Biochemist: A tryptophan on a strand stands out in this site, in the company of a tyrosine, a proline, a methionine and several charged residues. The target is the catalytic subunit of molybdopterin synthase from Caldisericota.

Its sequence is: MVKLTKDKINEFELTELLRNDEAGSIVVFLGEPRKGSLDGNVSSIEYTAYEEMAVQELKKIEEEAKKREGILNVIIVHRLGDIPLKETSLFVGVSSRHREEGFETAKWIIEEVKKVVPIWKEIKYEGNRNS

The starting minibinder is: GLSVEEKMEIVKRLIKQGRFDDLAARLPRYSDDMVYIVLSQLLIAYQKEKSPAKKQAILEFMERVFRERPSPALALAREIVARLR

Structure prediction before any mutation:
Amino acid sequence: MVKLTKDKINEFELTELLRNDEAGSIVVFLGEPRKGSLDGNVSSIEYTAYEEMAVQELKKIEEEAKKREGILNVIIVHRLGDIPLKETSLFVGVSSRHREEGFETAKWIIEEVKKVVPIWKEIKYEGNRNS
Amino acid sequence: GLSVEEKMEIVKRLIKQGRFDDLAARLPRYSDDMVYIVLSQLLIAYQKEKSPAKKQAILEFMERVFRERPSPALALAREIVARLR
Repeated sequence: MVKLTKDKINEFELTELLRNDEAGSIVVFLGEPRKGSLDGNVSSIEYTAYEEMAVQELKKIEEEAKKREGILNVIIVHRLGDIPLKETSLFVGVSSRHREEGFETAKWIIEEVKKVVPIWKEIKYEGNRNS
Repeated sequence: GLSVEEKMEIVKRLIKQGRFDDLAARLPRYSDDMVYIVLSQLLIAYQKEKSPAKKQAILEFMERVFRERPSPALALAREIVARLR
């Protein structure tokens, strides 16, 4: 399953969708906005996308991930819009027969999403300062 | 050959520098999937660019790509670019 949404991500509900009677492993990655070491008053990060292209790229990533040995279910959900700190911007979930391919595939998915999917971010600051 | 990551580092640098002739010289060696990814990066650069002249240069380059590479795999990107005019 791949999805772009402006709604808050329900990580529990998505994790339930990963369950499979052949799965010995579920790996879940949550990407969240964070402030950098030099960023003082970061309040949120705005995510924008070319949504149709982004969905196509996410589907290709999902399809390639599912071809890997032992991979059962794959979920990739990216939230768009203004996302406050401590809320999920990217959910990547992989259920697999064994844990090794689950971790390897989840890592590969995360790297591909960040590298090729046309989603970009803009940092928002409290107090409306240019810093 | 170069990895996708290495190709993307080069592509992103050439786009930032506005070196479109150099980028064009690389595209014949890339798959349709890779060219689609290049177009997605050009679209991001287009959205972020504040200079009207540089925005127009990015747009014209993407149109050059569609002329030189008539592929069904690029159809969605072509439609998106057409709507920017």

Structural biologist: Every structure and outcome here is a model's prediction, plausible but unmeasured. Each trial alters the best binder so far, the template, and is compared with it.

Biochemist: What does Glu5Gln do?

Structural biologist: The predicted effect is neutral, so the template stays. Both side chains rest against the target's Lys115 from helix 1, suggesting that the charge matters little in this pose.

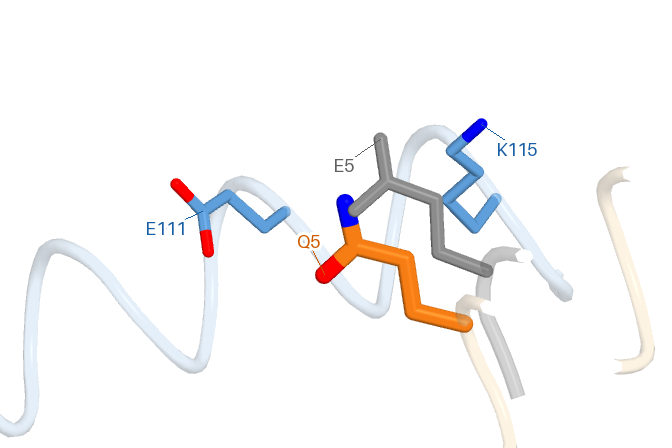
Glu5Gln near target Glu111 and Lys115, with the old side chain gray, the new one orange and target residues blue. The close-ups each come from a single predicted structure, whose polar contacts are dashed; only those that persist from model to model count as bonds in the text.

Biochemist: And Leu43Gly, in helix 3?

Structural biologist: The calculation disfavors it. Leucine lies against target Tyr50 and Met53, with a backbone hydrogen bond to Tyr50, whereas the variant cannot be placed reliably. Glycine removes nonpolar surface and may also loosen the helix.

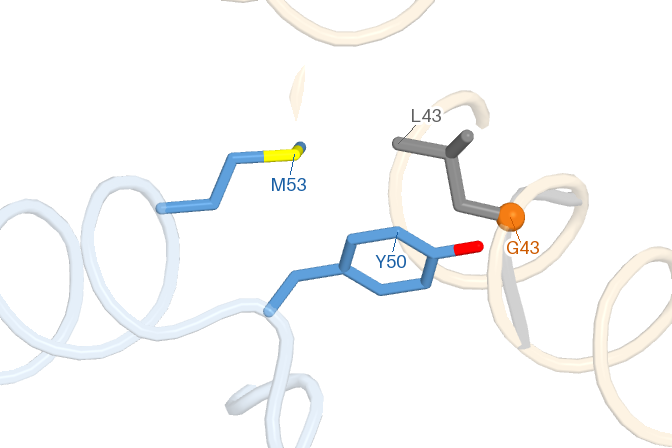
Leu43Gly laid onto the template's pose, with target Tyr50 and Met53.

Biochemist: What about its neighbor, Ile44Arg?

Structural biologist: That is expected to hurt. Isoleucine covers the target's Pro118 and Trp120, and with arginine the pose becomes uncertain. Those rings probably make a poor home for a long, charged side chain.

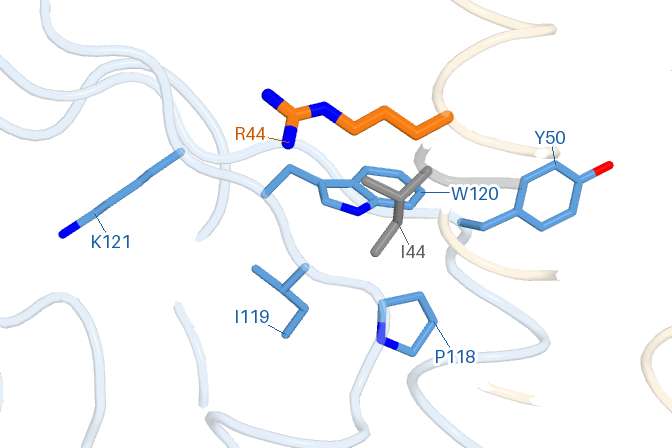
Ile44Arg with target Tyr50, Pro118 and Trp120.

Biochemist: How does Leu76Trp fare, in helix 5?

Structural biologist: It gives a poorer predicted binder. Leucine nestles among target Glu52, Met53 and Gln56, while tryptophan yields no dependable pose. It may be too bulky to sit against that target helix.

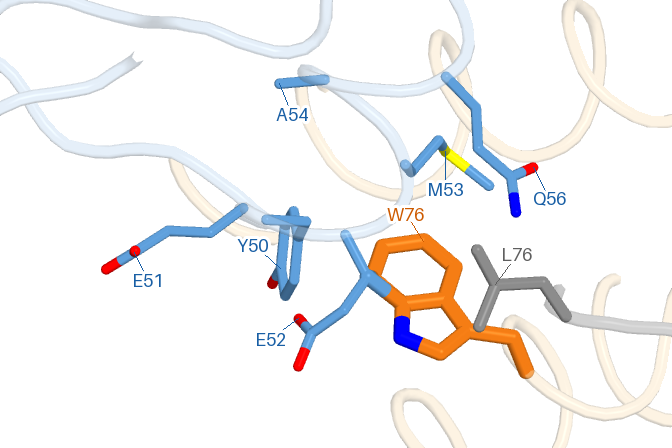
Leu76Trp with target Glu52, Met53 and Gln56.

Biochemist: And Ala73Lys, in the same helix?

Structural biologist: The modelled interaction gets stronger, and this becomes the template. Neither residue touches the target consistently, so direct contacts don't explain it. The pose shifts: binder Met8 and Ile37 reach target Trp120, and binder Tyr36 moves its hydrogen bond from target Gln56 to Glu57. Ile37 leaves target Val116, and binder Leu43 loses its backbone hydrogen bond.

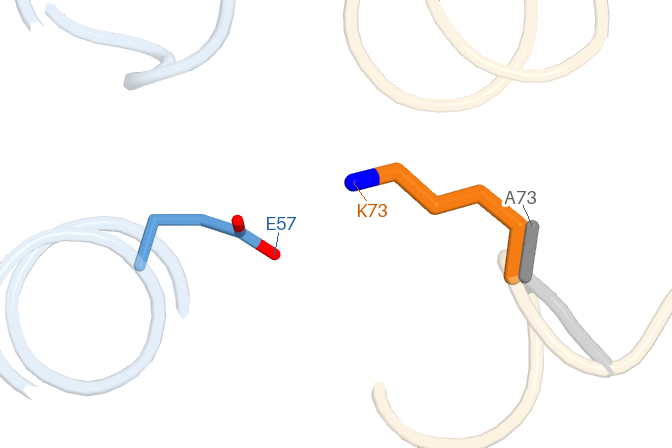
Ala73Lys near target Glu57, with the old binder laid onto the new pose.

Biochemist: What happens with Leu43Trp?

Structural biologist: The predicted effect is strongly negative. Leucine leans on target Tyr50, but tryptophan leaves the binder without a credible placement. Since glycine also loses ground, this position seems to need a medium-sized side chain.

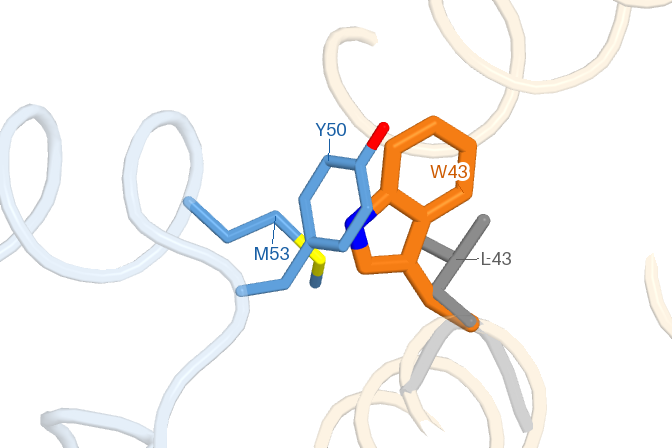
Leu43Trp laid onto the template's pose, with target Tyr50 and Met53.

Biochemist: And Lys48Ala, further along helix 3?

Structural biologist: It is disfavored. Lysine only grazes target Thr48 in this template, and alanine makes no lasting contact, so the cause may be indirect. The binder shifts, regaining some earlier contacts but pulling its Met8 and Ile37 off target Trp120.

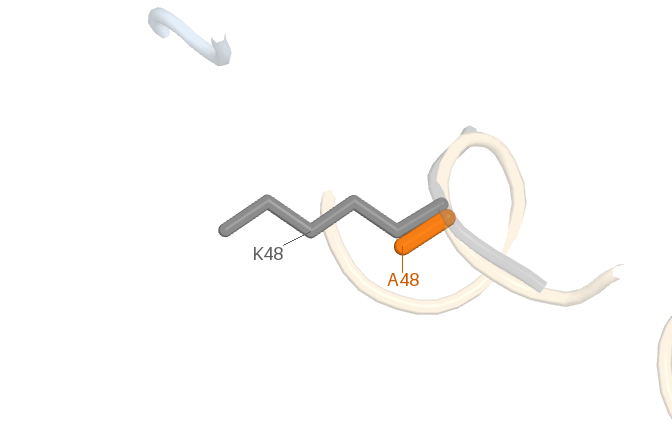
Lys48Ala, with the old binder laid onto the new pose.

Biochemist: What about Gln47Glu, next door?

Structural biologist: The calculation favors it, and the change is carried forward. Both residues lie against target Tyr50, but the pose adjusts. Binder Lys12 gains a salt bridge to target Glu122, and binder Tyr36 reaches target Pro118. Binder Ser40 trades its contacts with Pro118 and Trp120 for a hydrogen bond to Tyr50's backbone. The benefit may come from that rearrangement, as the new charge has no evident partner.

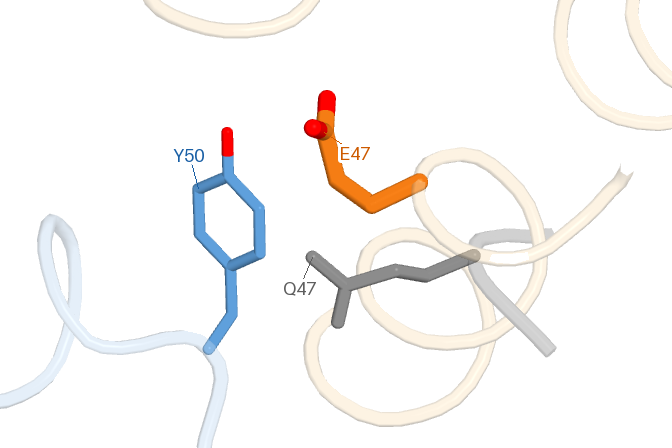
Gln47Glu with target Tyr50.

Biochemist: And Glu47Phe at that same position?

Structural biologist: The modelled interaction gets much weaker. Phenylalanine meets target Trp120 instead of Tyr50, while binder Val4 and Met8 lose Trp120 and the salt bridge from binder Lys12 breaks. The new ring may compete with helix 1 for the tryptophan.

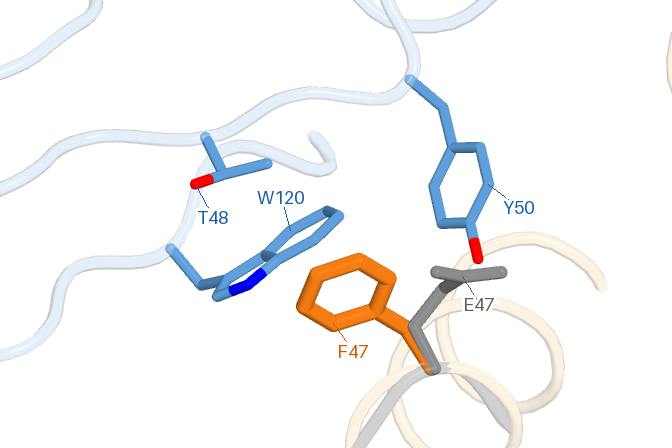
Glu47Phe with target Thr48, Tyr50 and Trp120, the old binder laid onto the new pose.

Biochemist: What does Glu9Arg do in helix 1?

Structural biologist: The prediction hardly moves, and the template stands. Neither side chain holds a target contact, which may be why reversing the charge is tolerated.

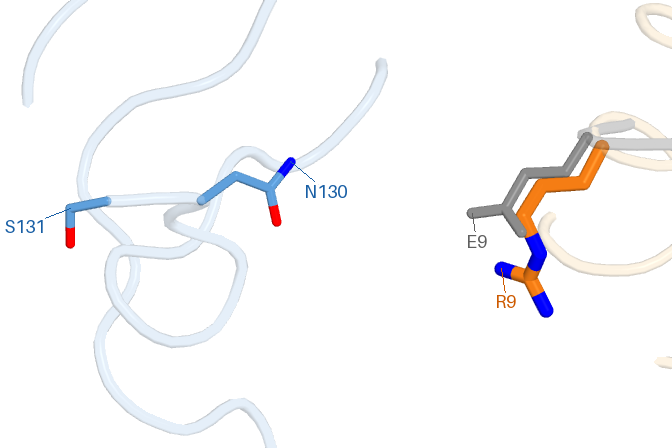
Glu9Arg with target Asn130 and Ser131.

Biochemist: And Arg83Trp, in helix 5?

Structural biologist: It is expected to hurt badly. Arginine forms a salt bridge with target Glu52. Tryptophan finds no steady partner, and the binder adopts a different pose, so the charge pair probably helps set its orientation.

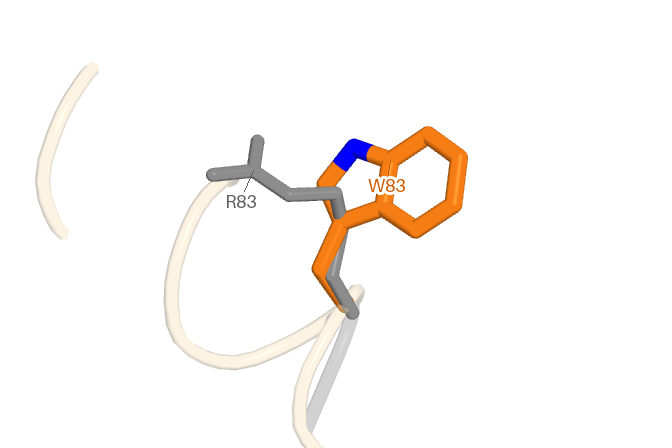
Arg83Trp, with the old binder laid onto the new pose.

Biochemist: How about Glu9Ser?

Structural biologist: The calculation is indifferent, so glutamate stays. Serine makes no consistent target contact either, and negative, positive and small polar residues all appear acceptable here.

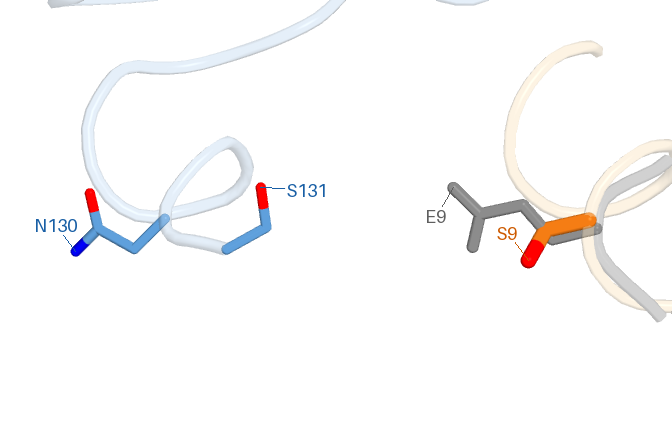
Glu9Ser with target Asn130 and Ser131.

Biochemist: What comes of Tyr36Leu, in helix 3?

Structural biologist: A far poorer predicted binder. Tyrosine spans target Met53, Glu57 and Pro118 and hydrogen-bonds to Glu57. With leucine no trustworthy pose emerges, suggesting that hydrophobicity alone is insufficient.

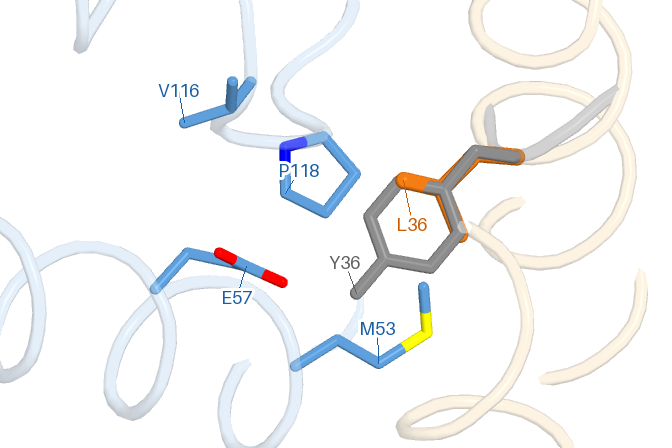
Tyr36Leu laid onto the template's pose, with target Met53, Glu57, Val116 and Pro118.

Biochemist: And Tyr36Met?

Structural biologist: That is strongly disfavored too. Of tyrosine's partners, methionine keeps only target Met53, and the shifted binder loses helix 1 contacts with target Trp120 and Glu122. Both replacements lack the ring and the hydroxyl, so either feature, or both, could matter.

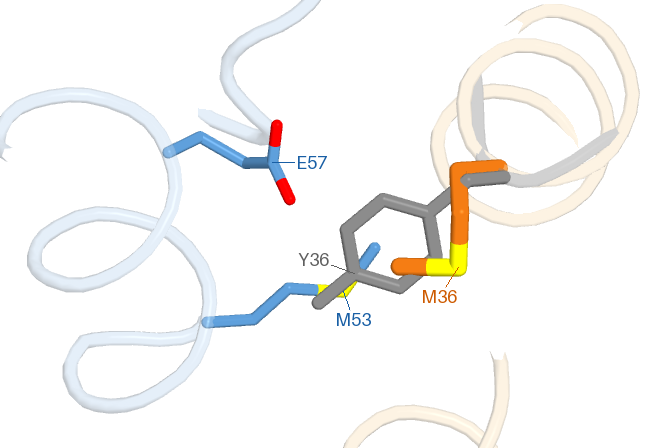
Tyr36Met with target Met53 and Glu57, the old binder laid onto the new pose.

Biochemist: What about Gln41Gly, also in helix 3?

Structural biologist: The predicted effect is large and positive, making this the template. Glutamine hydrogen-bonds to target Thr48, whereas glycine just brushes target Trp120. As the binder resettles, its Val11 meets Trp120 in place of Val4, and its Glu5 forms a salt bridge with target Lys121. Hydrogen bonds to target Glu57 and the Tyr50 backbone are lost. Removing the side chain plausibly makes room around the tryptophan, outweighing those losses and glycine's usual cost to a helix.

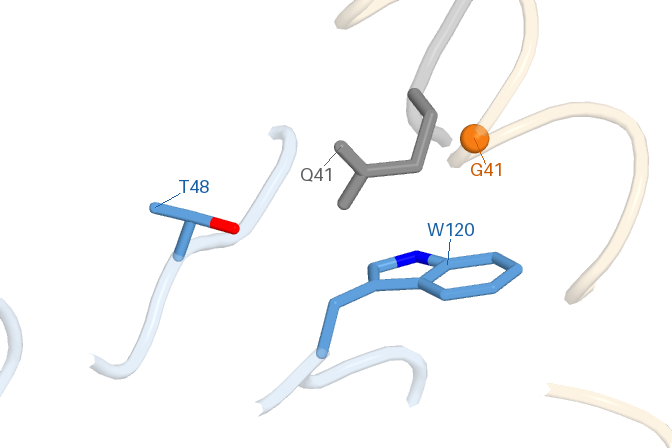
Gln41Gly with target Thr48 and Trp120.

Biochemist: And Lys16Met, in helix 1?

Structural biologist: The modelled interaction is about the same, and lysine is retained. Neither residue engages the target steadily.

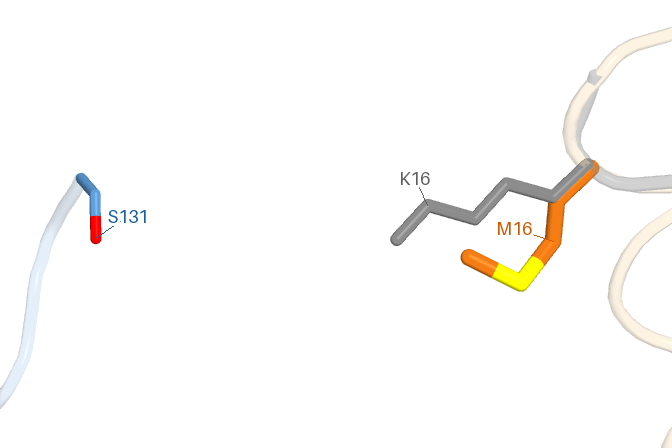
Lys16Met with target Ser131.

Biochemist: How does Ser40Thr fare, in helix 3?

Structural biologist: The calculation disfavors it heavily. Both residues touch target Met53 and Pro118 and hydrogen-bond to Trp120. Elsewhere, though, binder Lys12 loses its salt bridge to target Glu122, binder Tyr36 its hydrogen bond to Met53's backbone, and binder Leu76 its contact with target Glu52. The extra methyl may crowd a tight spot and disturb the wider fit.

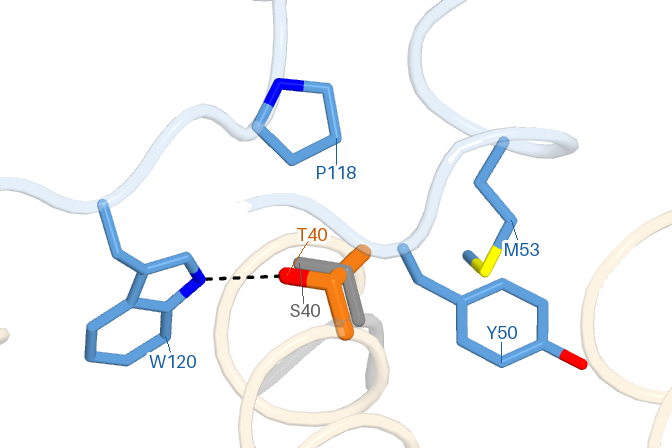
Ser40Thr with target Tyr50, Met53, Pro118 and Trp120.

Biochemist: Which design comes out best overall?

Structural biologist: Gln41Gly + Gln47Glu + Ala73Lys, a far better predicted binder than the start, with a confidently modelled interface.

Its sequence is: GLSVEEKMEIVKRLIKQGRFDDLAARLPRYSDDMVYIVLSGLLIAYEKEKSPAKKQAILEFMERVFRERPSPKLALAREIVARLR

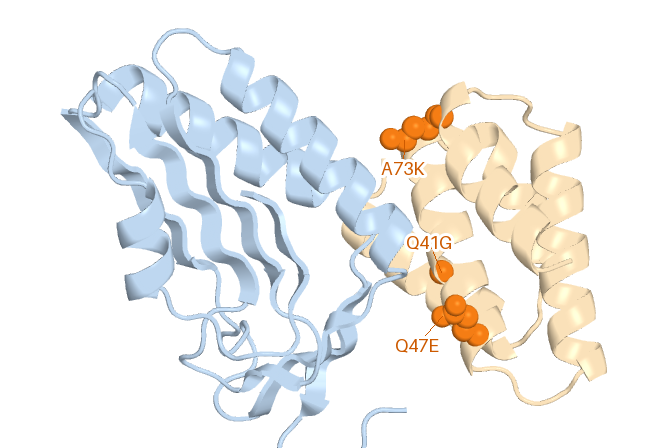
The final complex, with the target pale blue, the binder pale orange and side chains that differ from the start as orange spheres.

Biochemist: So what does this target want from a binder?

Structural biologist: The predictions favor surrounding target Trp120 with the binder's nonpolar Met8, Val11, Ile37 and Ile44, with a small hydrogen-bonding serine at 40 and glycine at 41. They favor tyrosine at binder position 36, reaching across target Met53, Glu57 and Pro118. The target's stretch from Tyr50 to Gln56 suits the binder's medium aliphatic Leu43, Leu76 and Ile80, with binder Glu47 alongside Tyr50.

Complementary charges complete the modelled interface: binder Glu5, Lys12 and Arg83 pair with target Lys121, Glu122 and Glu52, respectively. In the final pose binder Lys73 also pairs with target Glu57, although the target's like-charged Lys60 is close.

Binder positions 9 and 16 appear tolerant. The predictions argue against bulky aromatics at 43, 47, 76 and 83, arginine at 44, trimming Leu43 or Lys48, exchanging Tyr36 for leucine or methionine, and adding even a methyl to Ser40.